The starting design is a 64-residue minibinder that lays two helices against its target, a response regulator from Alphaproteobacteria.

Target sequence: MNILIVEDEAVLAMALEHAIEDAGHAVAGWATCLSEANALIETGTADLALVDIHLADGVTGVEVADRLGRETGAAVVFMTANAKLIPEDFVGALGVIAKPYTSGGLQAVLKYLEQGITAPPPSLTPPSGLTLAPDYHDRWSR

Starting binder: SIPVREQIRMLKELAEPAFKEYRELYKAGKDRSPRGLGLKRFLIAIAATVEILERELARQEAAQ

Folding the sequences together gives this model.
Amino acid sequence: MNILIVEDEAVLAMALEHAIEDAGHAVAGWATCLSEANALIETGTADLALVDIHLADGVTGVEVADRLGRETGAAVVFMTANAKLIPEDFVGALGVIAKPYTSGGLQAVLKYLEQGITAPPPSLTPPSGLTLAPDYHDRWSR
Amino acid sequence: SIPVREQIRMLKELAEPAFKEYRELYKAGKDRSPRGLGLKRFLIAIAATVEILERELARQEAAQ
């Protein structure tokens, strides 16, 4: 998959890049704030975006996710320590990855998401680090 | 010795300017230049080291 990273903390962003590349996927780009994410929306195509709710310009990740899903068609997954900040409809996102996460946990999530995005429904069991949005729960989590 | 929490903070501070430069090289299509590869390796090493230190910090706090 071609994957966007929306994360403002350098250590987390580089851990995400490493995990993505180890899984055999490619990084489509990075954004650290809403304005950078908007620029990526105009120029790129991606299969998946991993979006932190807290970015360099504040709590703007929900708006980033909404725009990515609506304007690019990319699948979106939130990353946060506080899932209560996510609207009940997830703004069309697939789900959320809880922080903190491990590199092994992230690998399992990426494998599951690749199946679900490329050939729904996935045959794998949803990994414990991923909570599916209600719209996907009945279709993907068996 | 330097406390683990302070070691983590210092490594994150070192990573920030390197990450900013790496992102600029990436946007310019120069992420595979010698400078880009060097920054990427440096940043990955810091991220891996911070992960180890975060586990050690959790261990120390659990042992208190």

From helix 1, the binder's Phe19 rests among the target's Ala10, Ala13, Met14 and Trp30, while its Tyr22, Arg23 and Tyr26 gather around that same tryptophan. From helix 2, Leu43 meets the target's Met14, and Ala47 and Val50 meet the target's Val11. Salt bridges border this nonpolar patch: binder Lys12 to target Glu9, binder Arg23 and Lys27 to target Glu36, and binder Lys40 to target Glu17 and Glu21.

Nothing here is measured in a lab: the structures and the outcomes are all computer predictions. Each mutant makes one swap in the baseline, the best binder design so far, and the swap is carried forward only if it improves on that design.

Problem: What does Lys40Asn, in helix 2, do to the design?

Solution: The mutant is predicted to bind worse. Lysine forms salt bridges with the target's Glu17 and Glu21, whereas asparagine manages only a hydrogen bond to Glu17. A short, neutral amide probably cannot replace a long, positive side chain beside these acids.

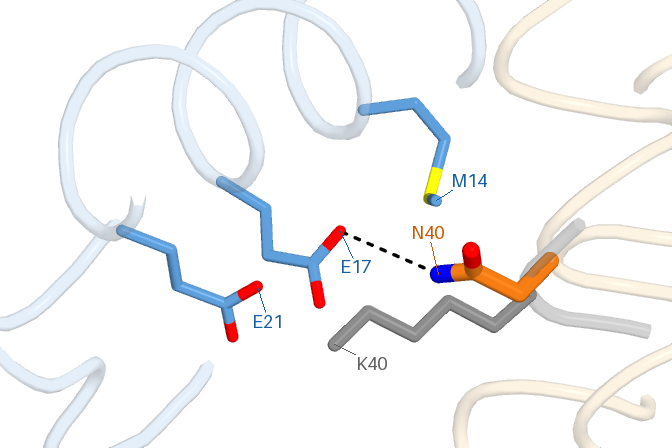
Lys40Asn, with the old side chain in gray, the new one in orange, and the target's Met14, Glu17 and Glu21 in blue. Throughout, dashed lines are the polar contacts of just the one model drawn; the text follows the consensus of the predictions, so the two can differ.

Problem: How does Phe19Ile, in helix 1, fare?

Solution: This swap is expected to hurt. The phenyl ring spans the target's Ala10, Ala13, Met14 and Trp30, but isoleucine reaches only Ala10, which suggests that being hydrophobic is not enough. Other contacts shift too, with binder Tyr22 losing its hydrogen bond to target Glu17.

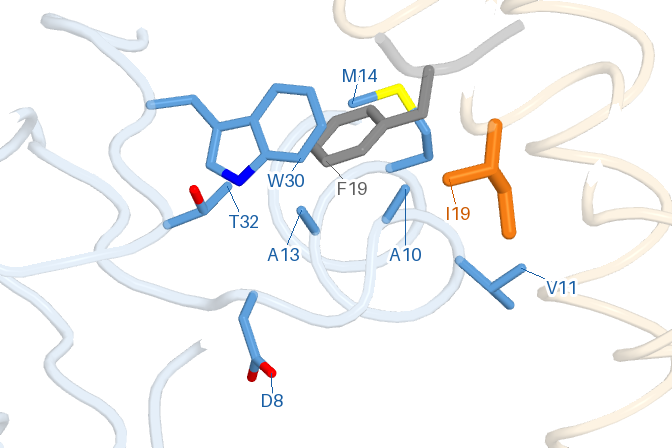
Phe19Ile among the target's Ala10, Ala13, Met14 and Trp30.

Problem: Does Lys12Met, earlier in helix 1, change anything?

Solution: It is predicted to bind more weakly. Methionine gives up the salt bridge with the target's Glu9 and leans on the target's Val11 instead. Some contacts form elsewhere, but binder Tyr26 stops packing against target Trp30, and the gains apparently fall short of the losses.

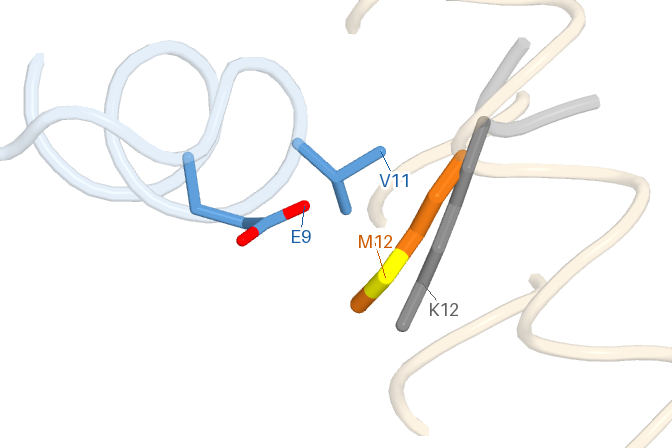
Lys12Met beside the target's Glu9 and Val11.

Problem: What should we expect from Phe19Met?

Solution: The mutant is expected to be a weaker binder. Its placement on the target is uncertain, so its contacts cannot be read. A flexible chain may fill the space between the target's Met14 and Trp30 less well than a flat, rigid ring.

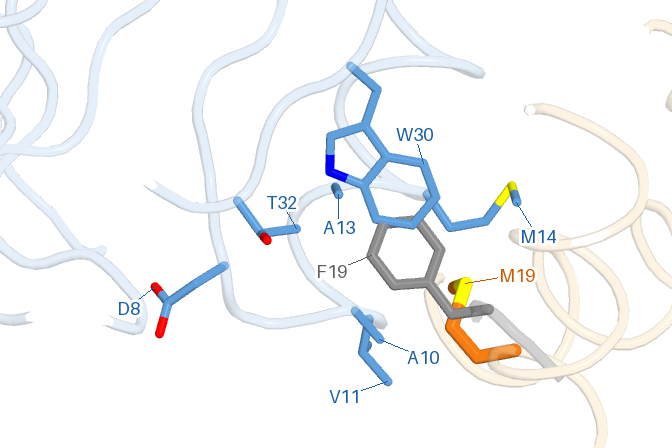
Phe19Met with the target's Ala10, Ala13, Met14 and Trp30.

Problem: What follows from reversing a charge in helix 2 with Glu51Arg?

Solution: The swap is predicted to be harmful. Glutamate only grazes the target's Ser103, and arginine does little more with the target's Ala15, Thr102 and Ser103. Such faint contacts do not explain the result.

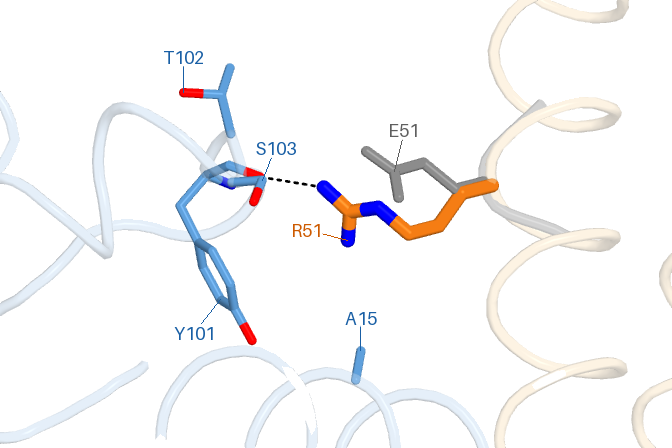
Glu51Arg near the target's Ala15, Thr102 and Ser103.

Problem: How does Ala47Leu, a larger side chain in helix 2, compare with the baseline?

Solution: It is predicted to bind worse. Alanine sits against the target's Val11, while the leucine mutant yields no reliable model of the complex. There may be too little room here for the extra carbons.

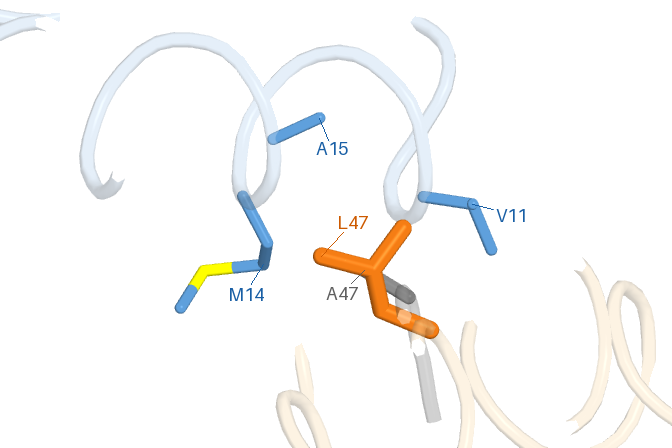
Ala47Leu facing the target's Val11, Met14 and Ala15.

Problem: What is the effect of Arg23Val, in helix 1?

Solution: Weaker binding is predicted. Arginine lies along the target's Trp30 and Thr32 and ends in a salt bridge with the target's Glu36. Valine makes no lasting contact, presumably because it lacks both reach and charge.

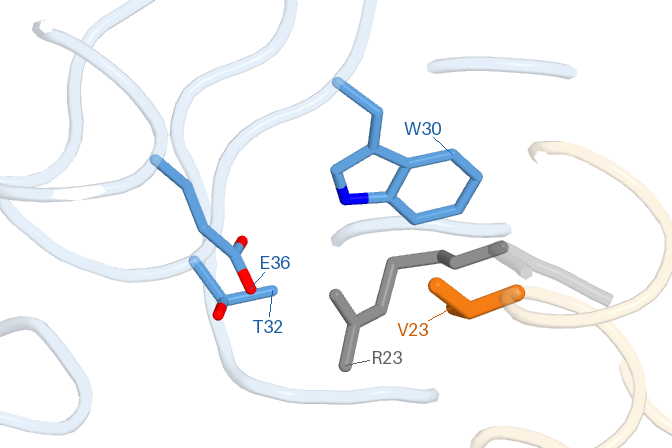
Arg23Val with the target's Trp30, Thr32 and Glu36.

Problem: How does the design respond to Glu51His?

Solution: This swap is predicted to be harmless, with no clear gain, so the baseline stands. Histidine loses glutamate's glancing contact with the target's Ser103, which seems to contribute little.

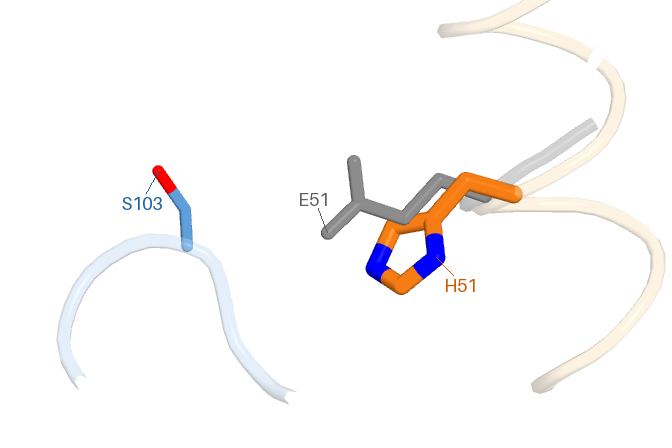
Glu51His near the target's Ser103.

Problem: What happens when Tyr26Trp exchanges one aromatic for another in helix 1?

Solution: The mutant is predicted to bind better and becomes the baseline. Tyrosine's hydrogen bond to the backbone of target Val27 disappears, while contact with target Trp30 remains. The broader indole ring plausibly covers enough extra surface to repay the loss.

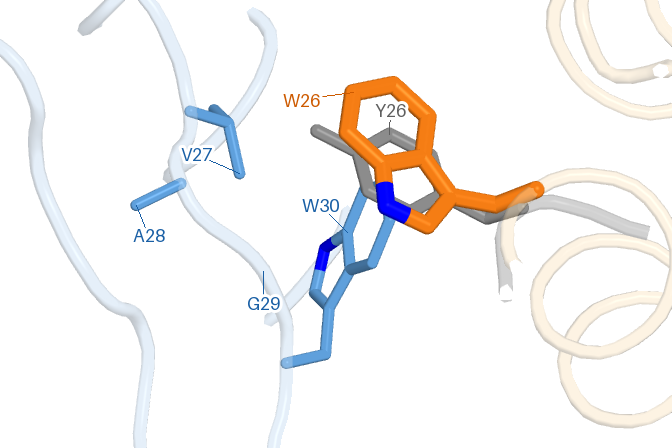
Tyr26Trp alongside the target's Val27, Ala28, Gly29 and Trp30.

Problem: With Trp26 now in the binder, what does Ala47Ile do?

Solution: It is expected to hurt. In this baseline alanine touches the target's Val11 and Ala15. Isoleucine touches the target's Met14 and Ala15 instead, and binder Tyr22 loses its hydrogen bond to target Glu17. As with leucine, added bulk may disturb a close fit.

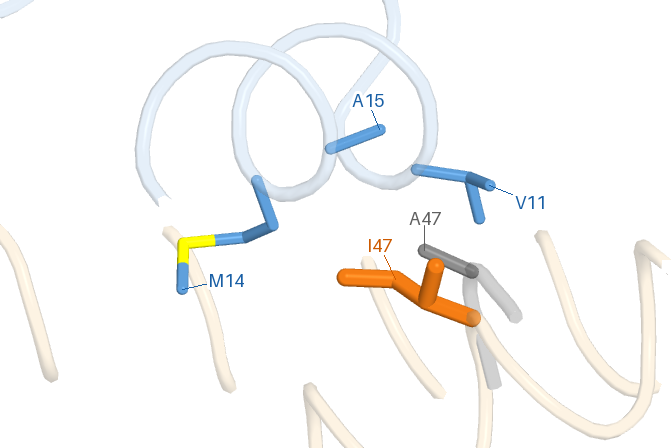
Ala47Ile facing the target's Val11, Met14 and Ala15.

Problem: What comes of Phe19Asp?

Solution: The mutant is predicted to bind far worse, and it cannot be placed on the target with confidence. The likely cause is that a short, charged side chain, which prefers water, replaces the ring covering the target's nonpolar Ala10, Ala13, Met14 and Trp30.

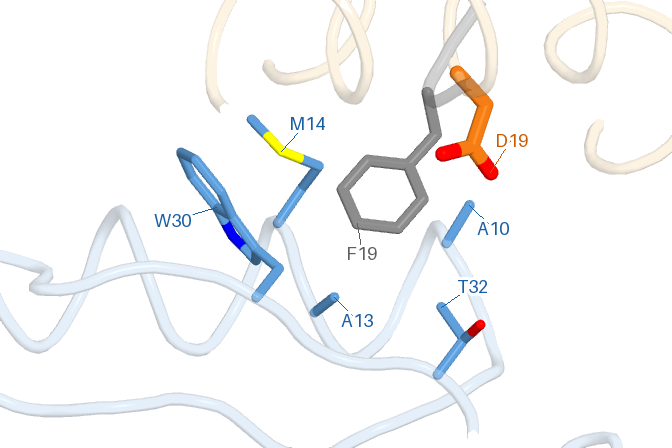
Phe19Asp, laid onto the earlier design's pose, with the target's Ala10, Ala13, Met14 and Trp30.

Problem: How does Ile44Phe, in helix 2, turn out?

Solution: It is predicted to bind more tightly, and the swap joins the baseline. Isoleucine meets only the target's His18, whereas phenylalanine also reaches the target's Met14 and Glu17. Binder Tyr22 gains packing against that glutamate as well. The ring appears to fill unused space along the target's helix.

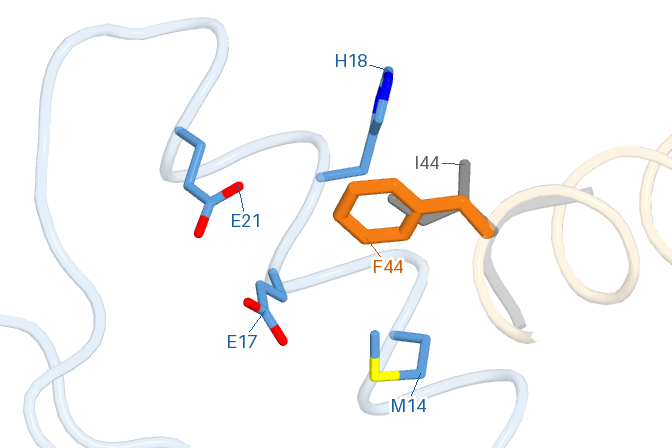
Ile44Phe beside the target's Met14, Glu17 and His18.

Problem: What does trimming a side chain with Lys40Ala do?

Solution: This mutant is expected to be a far weaker binder. Its pose is uncertain, but a methyl group cannot form lysine's salt bridges with the target's Glu17 and Glu21. Together with the asparagine mutant, this suggests that the positive charge matters.

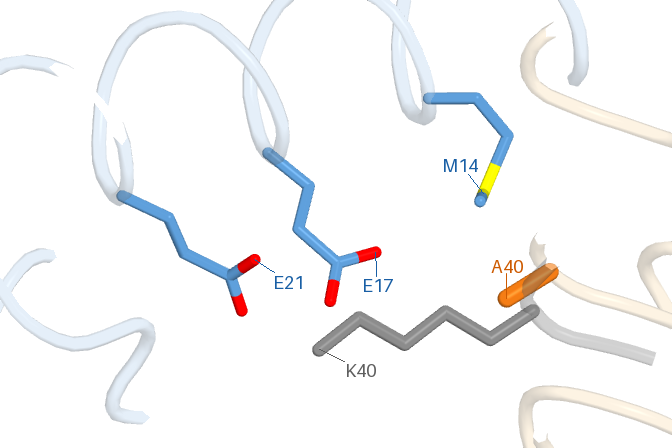
Lys40Ala with the target's Met14, Glu17 and Glu21.

Problem: And what about removing a side chain altogether with Glu51Gly?

Solution: Predicted binding is about the same, and the baseline keeps its glutamate. Only a slight brush with the target's Ser103 is lost. Glycine often destabilizes helices, but no such cost is evident here.

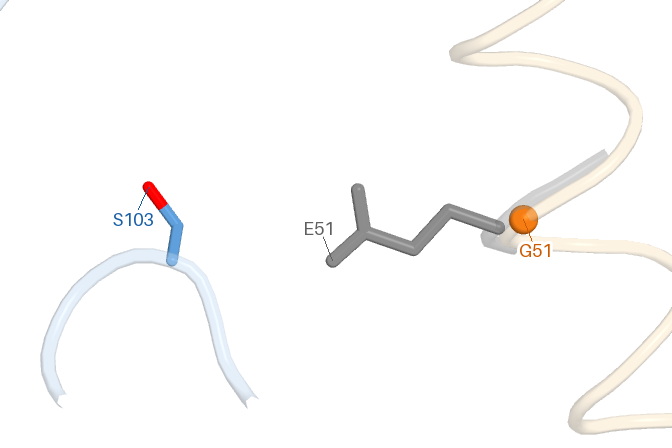
Glu51Gly near the target's Ser103.

Problem: Where does Phe44Asp leave the design?

Solution: It is predicted to bind far more weakly. The ring's contacts with the target's Met14, Glu17 and His18 give way to a negative charge close to Glu17, and the two acids probably repel. Binder Ala47 also loses touch with target Ala15.

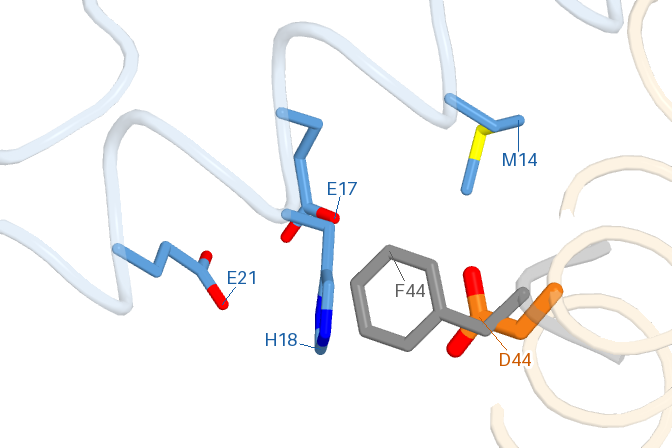
Phe44Asp beside the target's Met14, Glu17 and His18.

Problem: What is the outcome of Ala15Phe, in helix 1 of the binder?

Solution: The swap is expected to hurt badly. Alanine only skims the target's Ala10 and Val11, and with phenylalanine no dependable pose emerges. Crowding is a plausible cause, since light contact need not mean there is room for a ring.

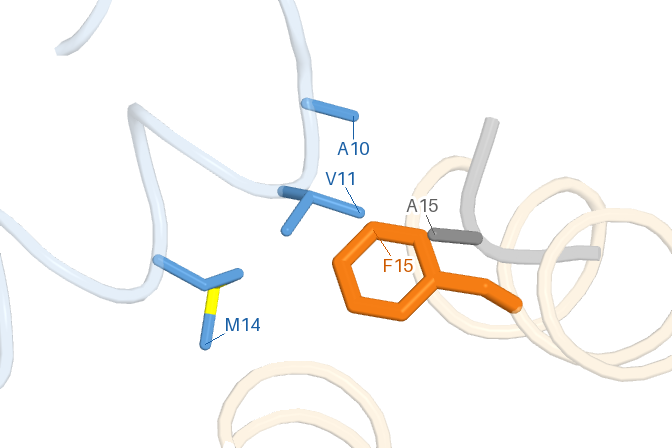
Ala15Phe facing the target's Ala10, Val11 and Met14.

Problem: How does Gly36Tyr, in helix 2, compare with the baseline?

Solution: It is expected to help, and the swap is kept. Glycine has no consistent contact with the target, and tyrosine only just reaches the target's Trp30, so contacts hardly explain the gain. Replacing glycine may steady the helix, though that is conjecture.

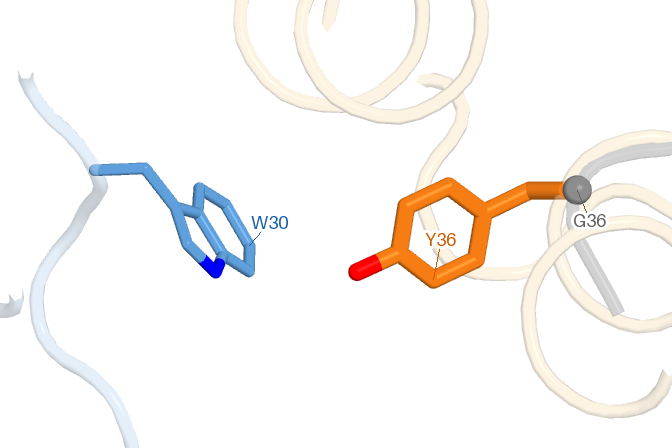
Gly36Tyr near the target's Trp30.

The best design overall is Tyr26Trp/Gly36Tyr/Ile44Phe. It is predicted to bind far better than the starting design, and its interface is modelled with confidence.

Final binder: SIPVREQIRMLKELAEPAFKEYRELWKAGKDRSPRYLGLKRFLFAIAATVEILERELARQEAAQ

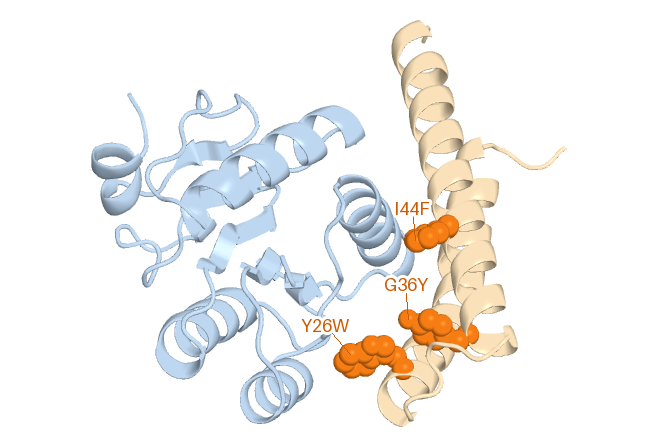
The whole final complex, with the target in pale blue, the binder in pale orange, and the side chains that differ from the start as orange spheres.

Against this target, the predictions favor aromatic rings over the surface around its Met14 and Trp30. The binder does better with Phe19 than with isoleucine, methionine or aspartate. Its Trp26 lies over the target's Ala28, Gly29 and Trp30 in the final model, and its Phe44 spans the target's Met14, Glu17 and His18. Binder Tyr36 is also favored, for less certain reasons. Binder Glu16, Tyr22, Leu43 and Val50 take part in the final interface, but no mutant tests them.

Around that surface, the predictions favor long, positive side chains facing the target's acids: binder Lys40 for target Glu17 and Glu21, and binder Arg23 for target Glu36. Binder Lys12 is preferred to methionine, although its salt bridge is not among the final contacts. Binder position 51 is peripheral and tolerates histidine or glycine, though not arginine.

The predictions also favor keeping alanine at binder positions 15 and 47. The changes to avoid are adding bulk there, removing the positive charge at 23 or 40, and putting an acid in place of the ring at 19 or 44.